The target, a DUF302 domain-containing protein from Pseudomonadota: METHPSHYDFPTTVERLLAAFKDKGMTIFARIDHAEAARNAGLAMPPTQVLIYGNPKGGTPLMLAAPSVALDLPLRVLVRNDGQGSTWVSFHTAAELESAHPLPAGSAAPLVVAQRLILDTVGAQGAPG

The starting design, a 63-residue minibinder: SEGLSKEELRRIFRQLKEFYLEIERNLPEMDFGGDEEAKEEVREELDRRYERFKRWYREAMAQ

Backbone model:
Amino acid sequence: METHPSHYDFPTTVERLLAAFKDKGMTIFARIDHAEAARNAGLAMPPTQVLIYGNPKGGTPLMLAAPSVALDLPLRVLVRNDGQGSTWVSFHTAAELESAHPLPAGSAAPLVVAQRLILDTVGAQGAPG
Amino acid sequence: SEGLSKEELRRIFRQLKEFYLEIERNLPEMDFGGDEEAKEEVREELDRRYERFKRWYREAMAQ
């Protein structure tokens, strides 16, 4: 799992990621707001959301080749505030997905681009994970 | 690949290949913060993974 800081605050980070995924033709399947769920249960936690996104053109043939991968698709990115004013993004790598499922060798290559898009969008610099 | 017919394998290979090619075509339009070295590293990683995928397919079809 890779974790990187965002150059932006929490709400801006979420907004930028959603816009970037849409601009690249990806689908936003769901947004899970853990902090809202905690508040509804009478509890408190820092802002924490999971964005569930993907592209069926890539995901469908992977699931046909290795049905178990449907447990880990669509892709997910965690956006969280650390309680000290910093916002972080986390995601599983292409290698982790290939390790967890009997995928054809090299077939998770598209995740590299999606992960690079996340890093680019949040202002993090570095090699894709 | 176990439990998949050769016809199913061909279909899966074509779908993943087409998606990979679509990603490669769109890669030049991505703004990696203006970092052309990072873009080249992504391209190289995509190429390495795609070569592994093609090798996998050839071996699977040869069985």

The binder uses two helices and the loop between them. Helix 1 lies along the target's K57, G58, P61, L62, L64 and A65 and reaches P110 and V113. Helix 2 covers the target loop around P104 and the helical surface at A109, V112 and V113, while the binder's loop sits by target K24, R116, L117 and D120. Much of the site is nonpolar, with charges around it.

All structures and changes in binding here come from computation, not experiment. Each candidate mutates the binder and is compared with the working design, meaning the best one so far.

The first candidate pairs L16V with E41R and comes out behind in the prediction. L16, in helix 1, rests against target P61 and L62, whereas E41, in helix 2, only grazes target P128. The shorter valine may fail to fill leucine's space, but the mutant cannot be placed reliably on the target, and either mutation could be responsible.

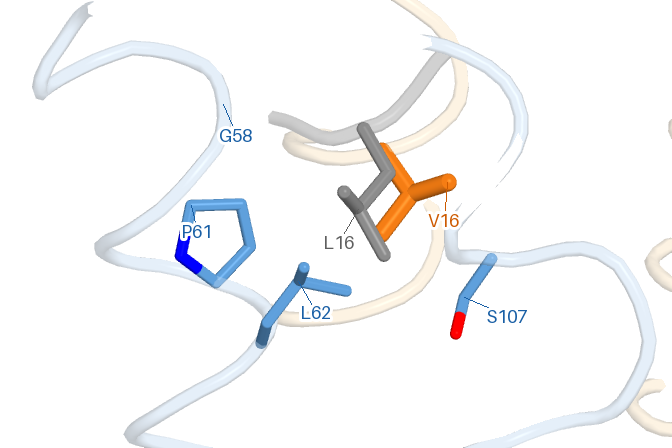
L16V near target G58, P61, L62 and S107, with the old side chain gray, the new one orange and target residues blue. Each close-up shows one of several predicted models, with close polar atoms joined by dashes; the text goes by what most predictions agree on, which may be fewer bonds.

S1P leaves predicted affinity about the same. Serine and proline both just brush target A65 from the binder's N-terminus, so there seems little to gain or lose. The starting design stays.

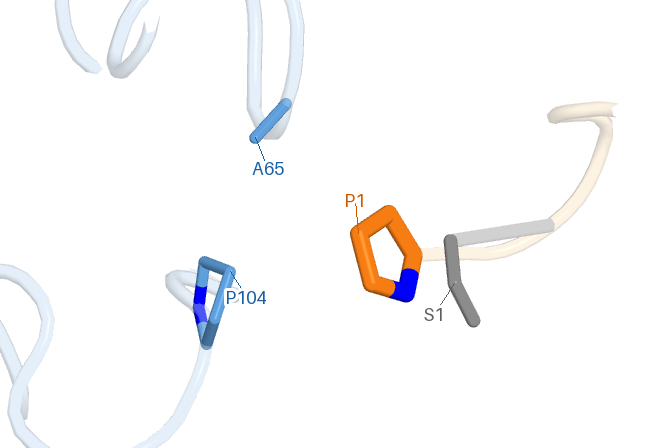
S1P with target A65 and P104.

With F19Q, E22F and R52W together, predicted affinity decreases sharply. Beforehand, F19 lies across target N55, K57, G58 and P110, E22 forms a salt bridge with target K57, and R52 contacts target A105. Giving up both a broad aromatic contact and a charge pair is a plausible cause, though there is no dependable model of the new complex to check.

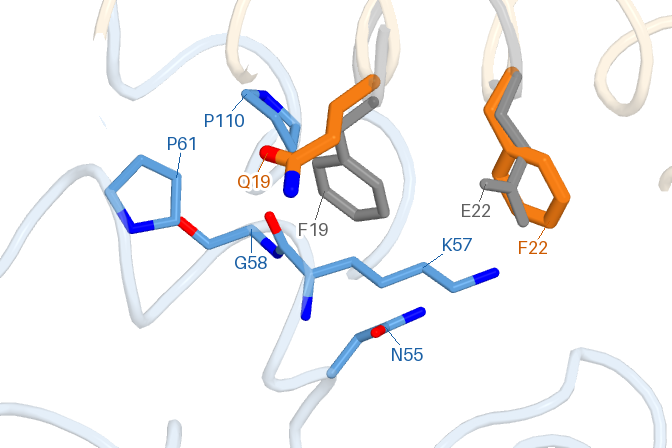
F19Q and E22F laid onto the earlier pose, with target N55, K57, G58, P61 and P110.

W56V is computed to be strongly unfavorable. The helix 2 tryptophan sits against target P104, and aromatic rings are good partners for proline. Valine probably cannot span that distance, although how this mutant would sit is uncertain.

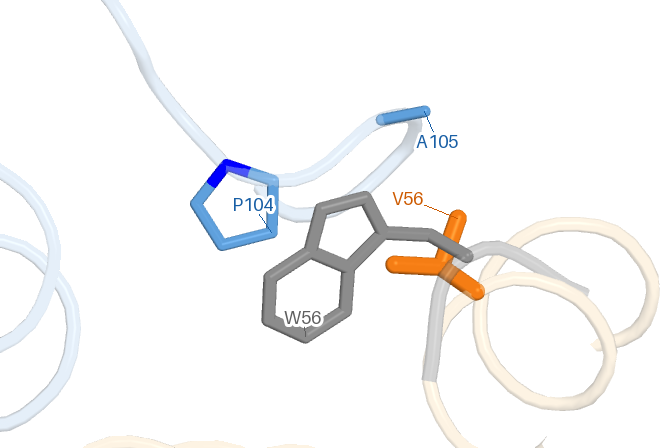
W56V laid onto the earlier pose, beside target P104 and A105.

D31Y comes out behind in the prediction. This loop aspartate has only a glancing contact with target D120, and the tyrosine version yields no trustworthy binding geometry. The contacts do not explain the loss.

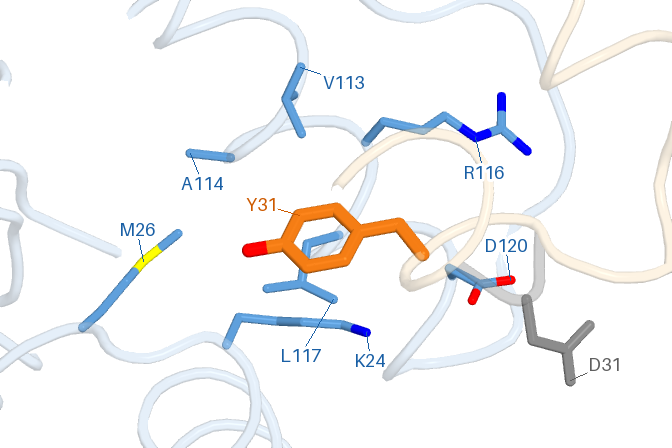
D31Y laid onto the earlier pose, near target K24, R116, L117 and D120.

Predicted affinity increases with F53L, which enters the working design. The helix 2 phenylalanine lies against target P104, G106 and S107. With leucine, the position makes a backbone-to-backbone hydrogen bond with target A105, and binder L16 gains contact with target S107. The smaller side chain may let the binder settle closer to this loop.

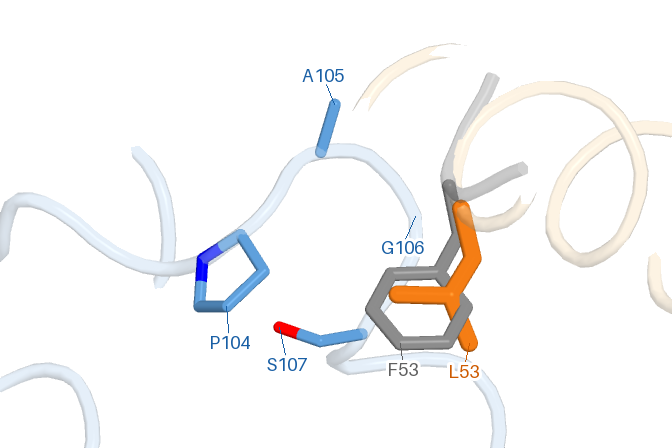
F53L beside target P104, A105, G106 and S107.

L46K is computed to be unfavorable and is dropped. From helix 2, leucine covers target A109 and V113, which lysine hardly reaches. A charged group likely suits this nonpolar patch poorly, and a new backbone hydrogen bond from binder F32 to target D120 does not make up the difference.

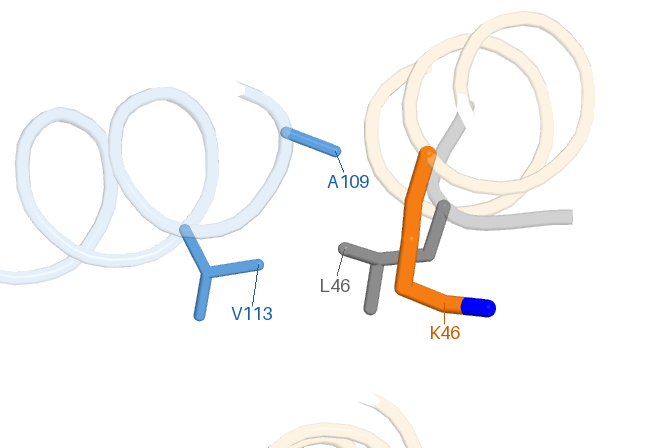
L46K with target A109 and V113.

F32W comes out level in the prediction, so phenylalanine stays. Either ring leans on target R116 from the binder's loop. Binder L27 picks up contact with target V113, without an evident net benefit.

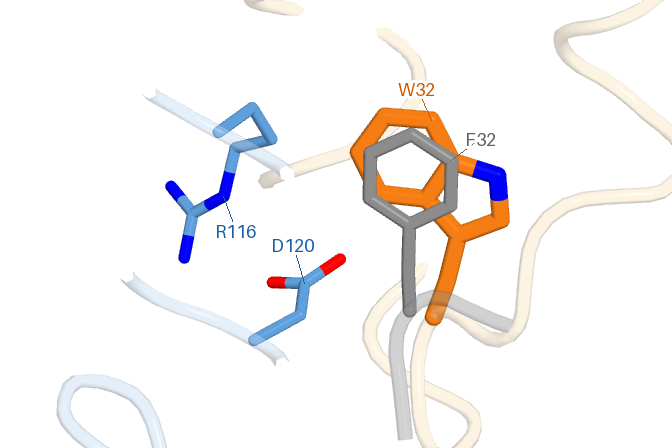
F32W with target R116 and D120.

Y20I is computed to be favorable and is carried forward. The helix 1 tyrosine has no consistent contact with the target, while isoleucine meets target A109 and P110. A compact, branched hydrophobe appears to fit against these small residues better than the long phenol side chain.

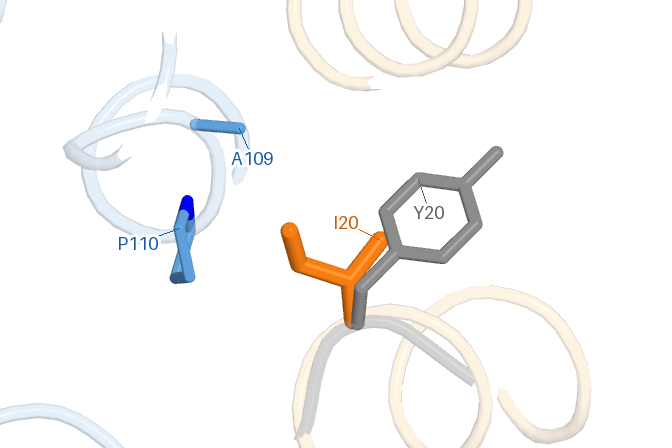
Y20I with target A109 and P110.

L16A falls far behind in the prediction. At this stage the leucine touches target P61, L62 and S107, linking two parts of the site. The alanine mutant has no reliable placement, but a lone methyl group presumably leaves that space unfilled. This also fits the earlier loss in the candidate containing L16V.

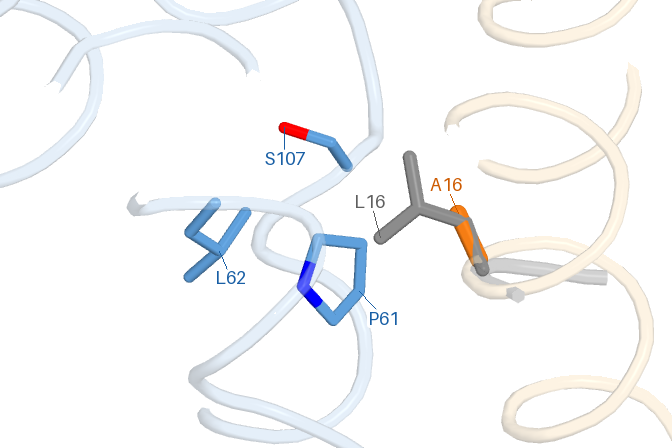
L16A among target P61, L62 and S107.

F19Y is computed to be roughly neutral and is not kept. Tyrosine covers the same target residues as phenylalanine, N55, K57, G58 and P110, suggesting that the ring does the work and the hydroxyl adds little.

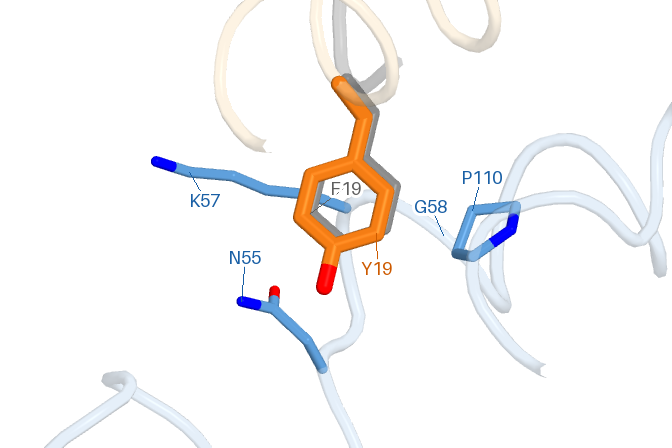
F19Y with target N55, K57, G58 and P110.

Combining F32H and L53M makes no clear difference to predicted affinity. Histidine rests on target D120, where phenylalanine by now only skims R116 and D120. Methionine preserves leucine's backbone hydrogen bond with target A105 and its current contact with target S107. Binder L27 reaches target V113, and binder E29 gains a backbone hydrogen bond to target K24, yet the extra contacts bring no computed advantage. The working design stands.

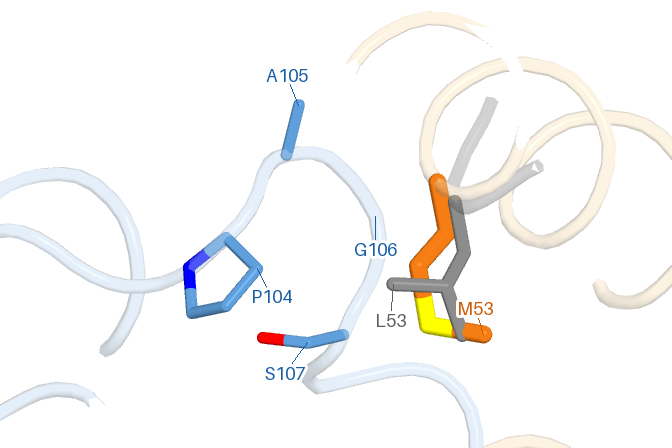
L53M beside target P104, A105, G106 and S107.

A candidate carrying F19Y, I23L and D35N comes out about even in the prediction and is set aside. The ring at 19 keeps its partners, leucine at 23 meets target P110 and V113 as isoleucine does, and loop position 35 makes no lasting contact either way. Binder L16 loses touch with target L62, but otherwise these conservative swaps change little.

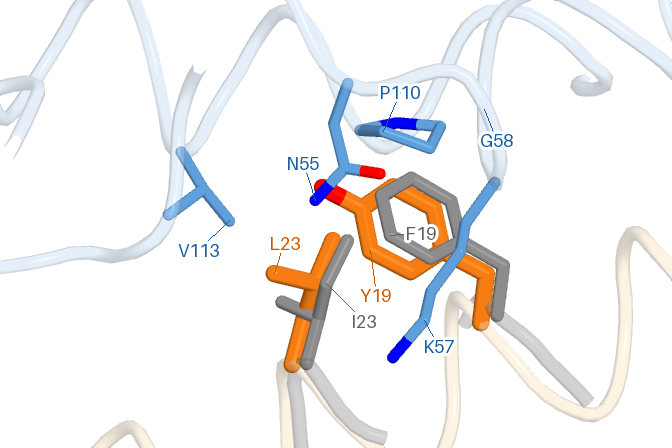
F19Y and I23L with target N55, K57, G58, P110 and V113.

Predicted affinity holds steady for F19Y with R48T, and neither is adopted. Position 48, in helix 2, has no stable target partner as arginine or threonine, and tyrosine reproduces the contacts of F19. Binder L16 again slips off target L62.

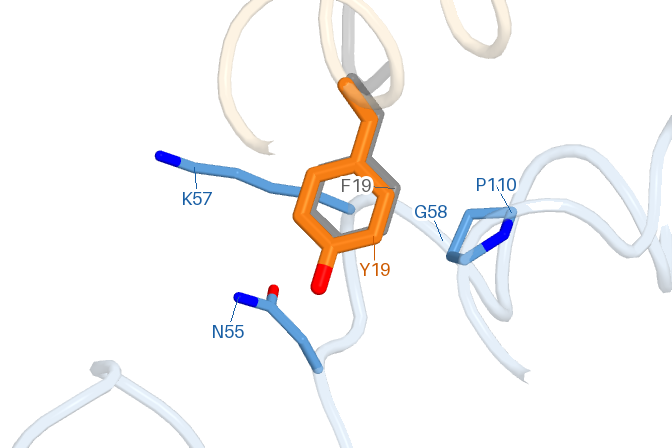
F19Y beside target N55, K57, G58 and P110.

F19Y with R49G comes out ahead in the prediction and becomes the working design. R49, in helix 2, forms a salt bridge with target E98 and lies against target G106, A109 and V112; glycine only brushes A105, G106 and A109. Other binder residues step in: R52 pairs with target E98, E41 pairs with target R116, and L16 reaches target P104. Meanwhile binder M30 loses target V113 and binder L53 loses target S107.

Since F19Y keeps its contacts and is neutral alone on this same background, the gain points to R49G, at least alongside tyrosine. Glycine usually destabilizes a helix, but removing the bulky arginine may allow a better overall fit.

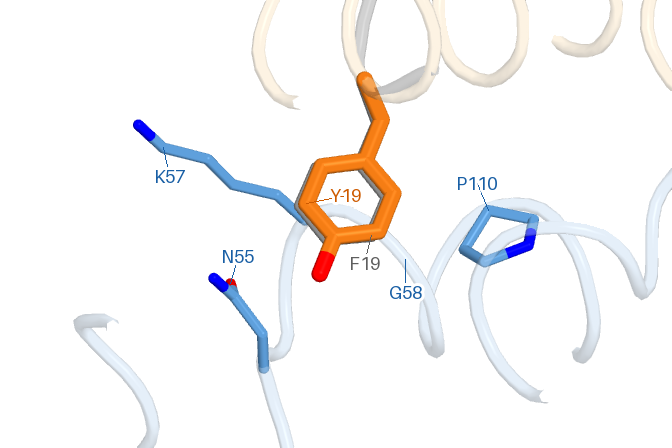
F19Y shown against target N55, K57, G58 and P110.

With Q15M, I23L and F32H, predicted affinity increases, and all three are kept. Methionine extends the helix 1 contact with target P61 to L64. Leucine at 23 spans target P110 and V113, where isoleucine now meets only P110, and histidine hydrogen-bonds to target D120, which phenylalanine merely rests against. Binder A38 gains target R116, while binder L16 loses target L62 and P104 and binder M30 loses target K24. Wider nonpolar coverage and a polar partner for the aspartate could both help, but no single mutation can be credited.

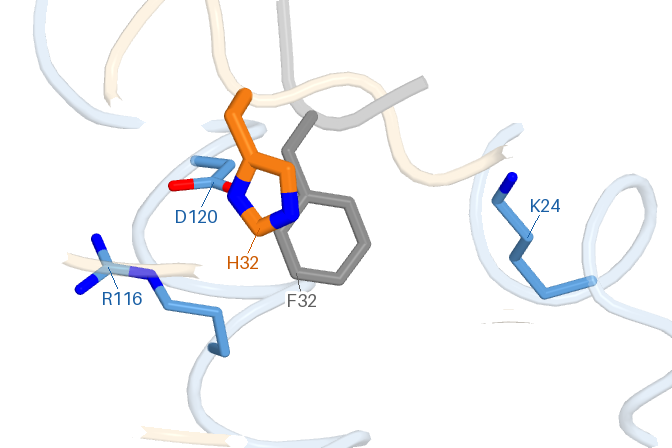
F32H with target K24, R116 and D120.

E22Q with L53Y is computed to be highly unfavorable. Glutamine reduces the salt bridge with target K57 to a hydrogen bond. Tyrosine keeps the backbone bond with target A105 and adds contacts with target P104, G106 and S107, the ones F53 had. The lost charge, the return of a large ring, or both may account for the drop.

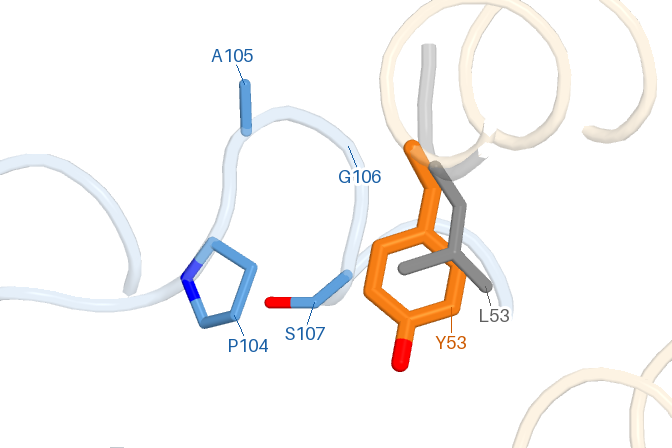
L53Y beside target P104, A105, G106 and S107.

The best design overall therefore carries Q15M, F19Y, Y20I, I23L, F32H, R49G and F53L. It comes out far ahead of the start in the prediction, with a confidently modelled interface.

Its sequence: SEGLSKEELRRIFRMLKEYILELERNLPEMDHGGDEEAKEEVREELDRGYERLKRWYREAMAQ

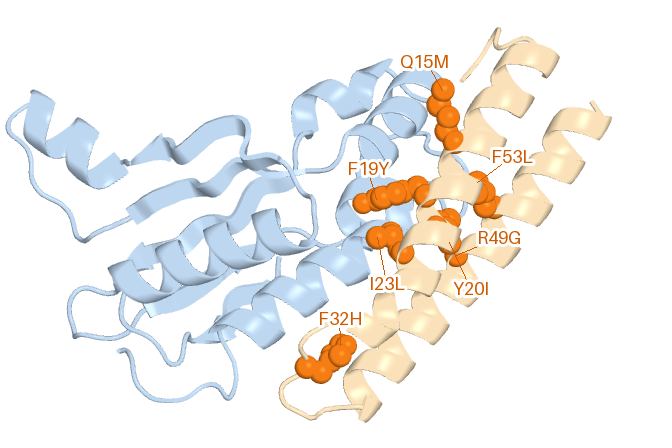
The final complex, with the target pale blue, the binder pale orange and side chains that differ from the start as orange spheres.

For this target, the predictions favor a hydrophobic binder face with carefully sized side chains. The clearest requirements are leucine at 16 against target P61 and S107, tryptophan at 56 against target P104, and a nonpolar residue such as leucine at 46 over target A109 and V113. Around target P110, they favor isoleucine at 20 and accept phenylalanine or tyrosine at 19 and isoleucine or leucine at 23. Near target A105 and G106, less bulk seems preferable: leucine or methionine at 53, and glycine at 49 with R52 available to pair with target E98.

At the edges, the best design sets binder E22 against target K57, H32 against target D120, and M15 against target P61 and L64, although the support for each comes from combined mutations. The predictions argue against shrinking 16 or 56, putting lysine at 46 or tyrosine at 31, and keeping an aromatic ring at 53. Less certainly, they also argue against giving up the ring at 19 or the negative charge at 22.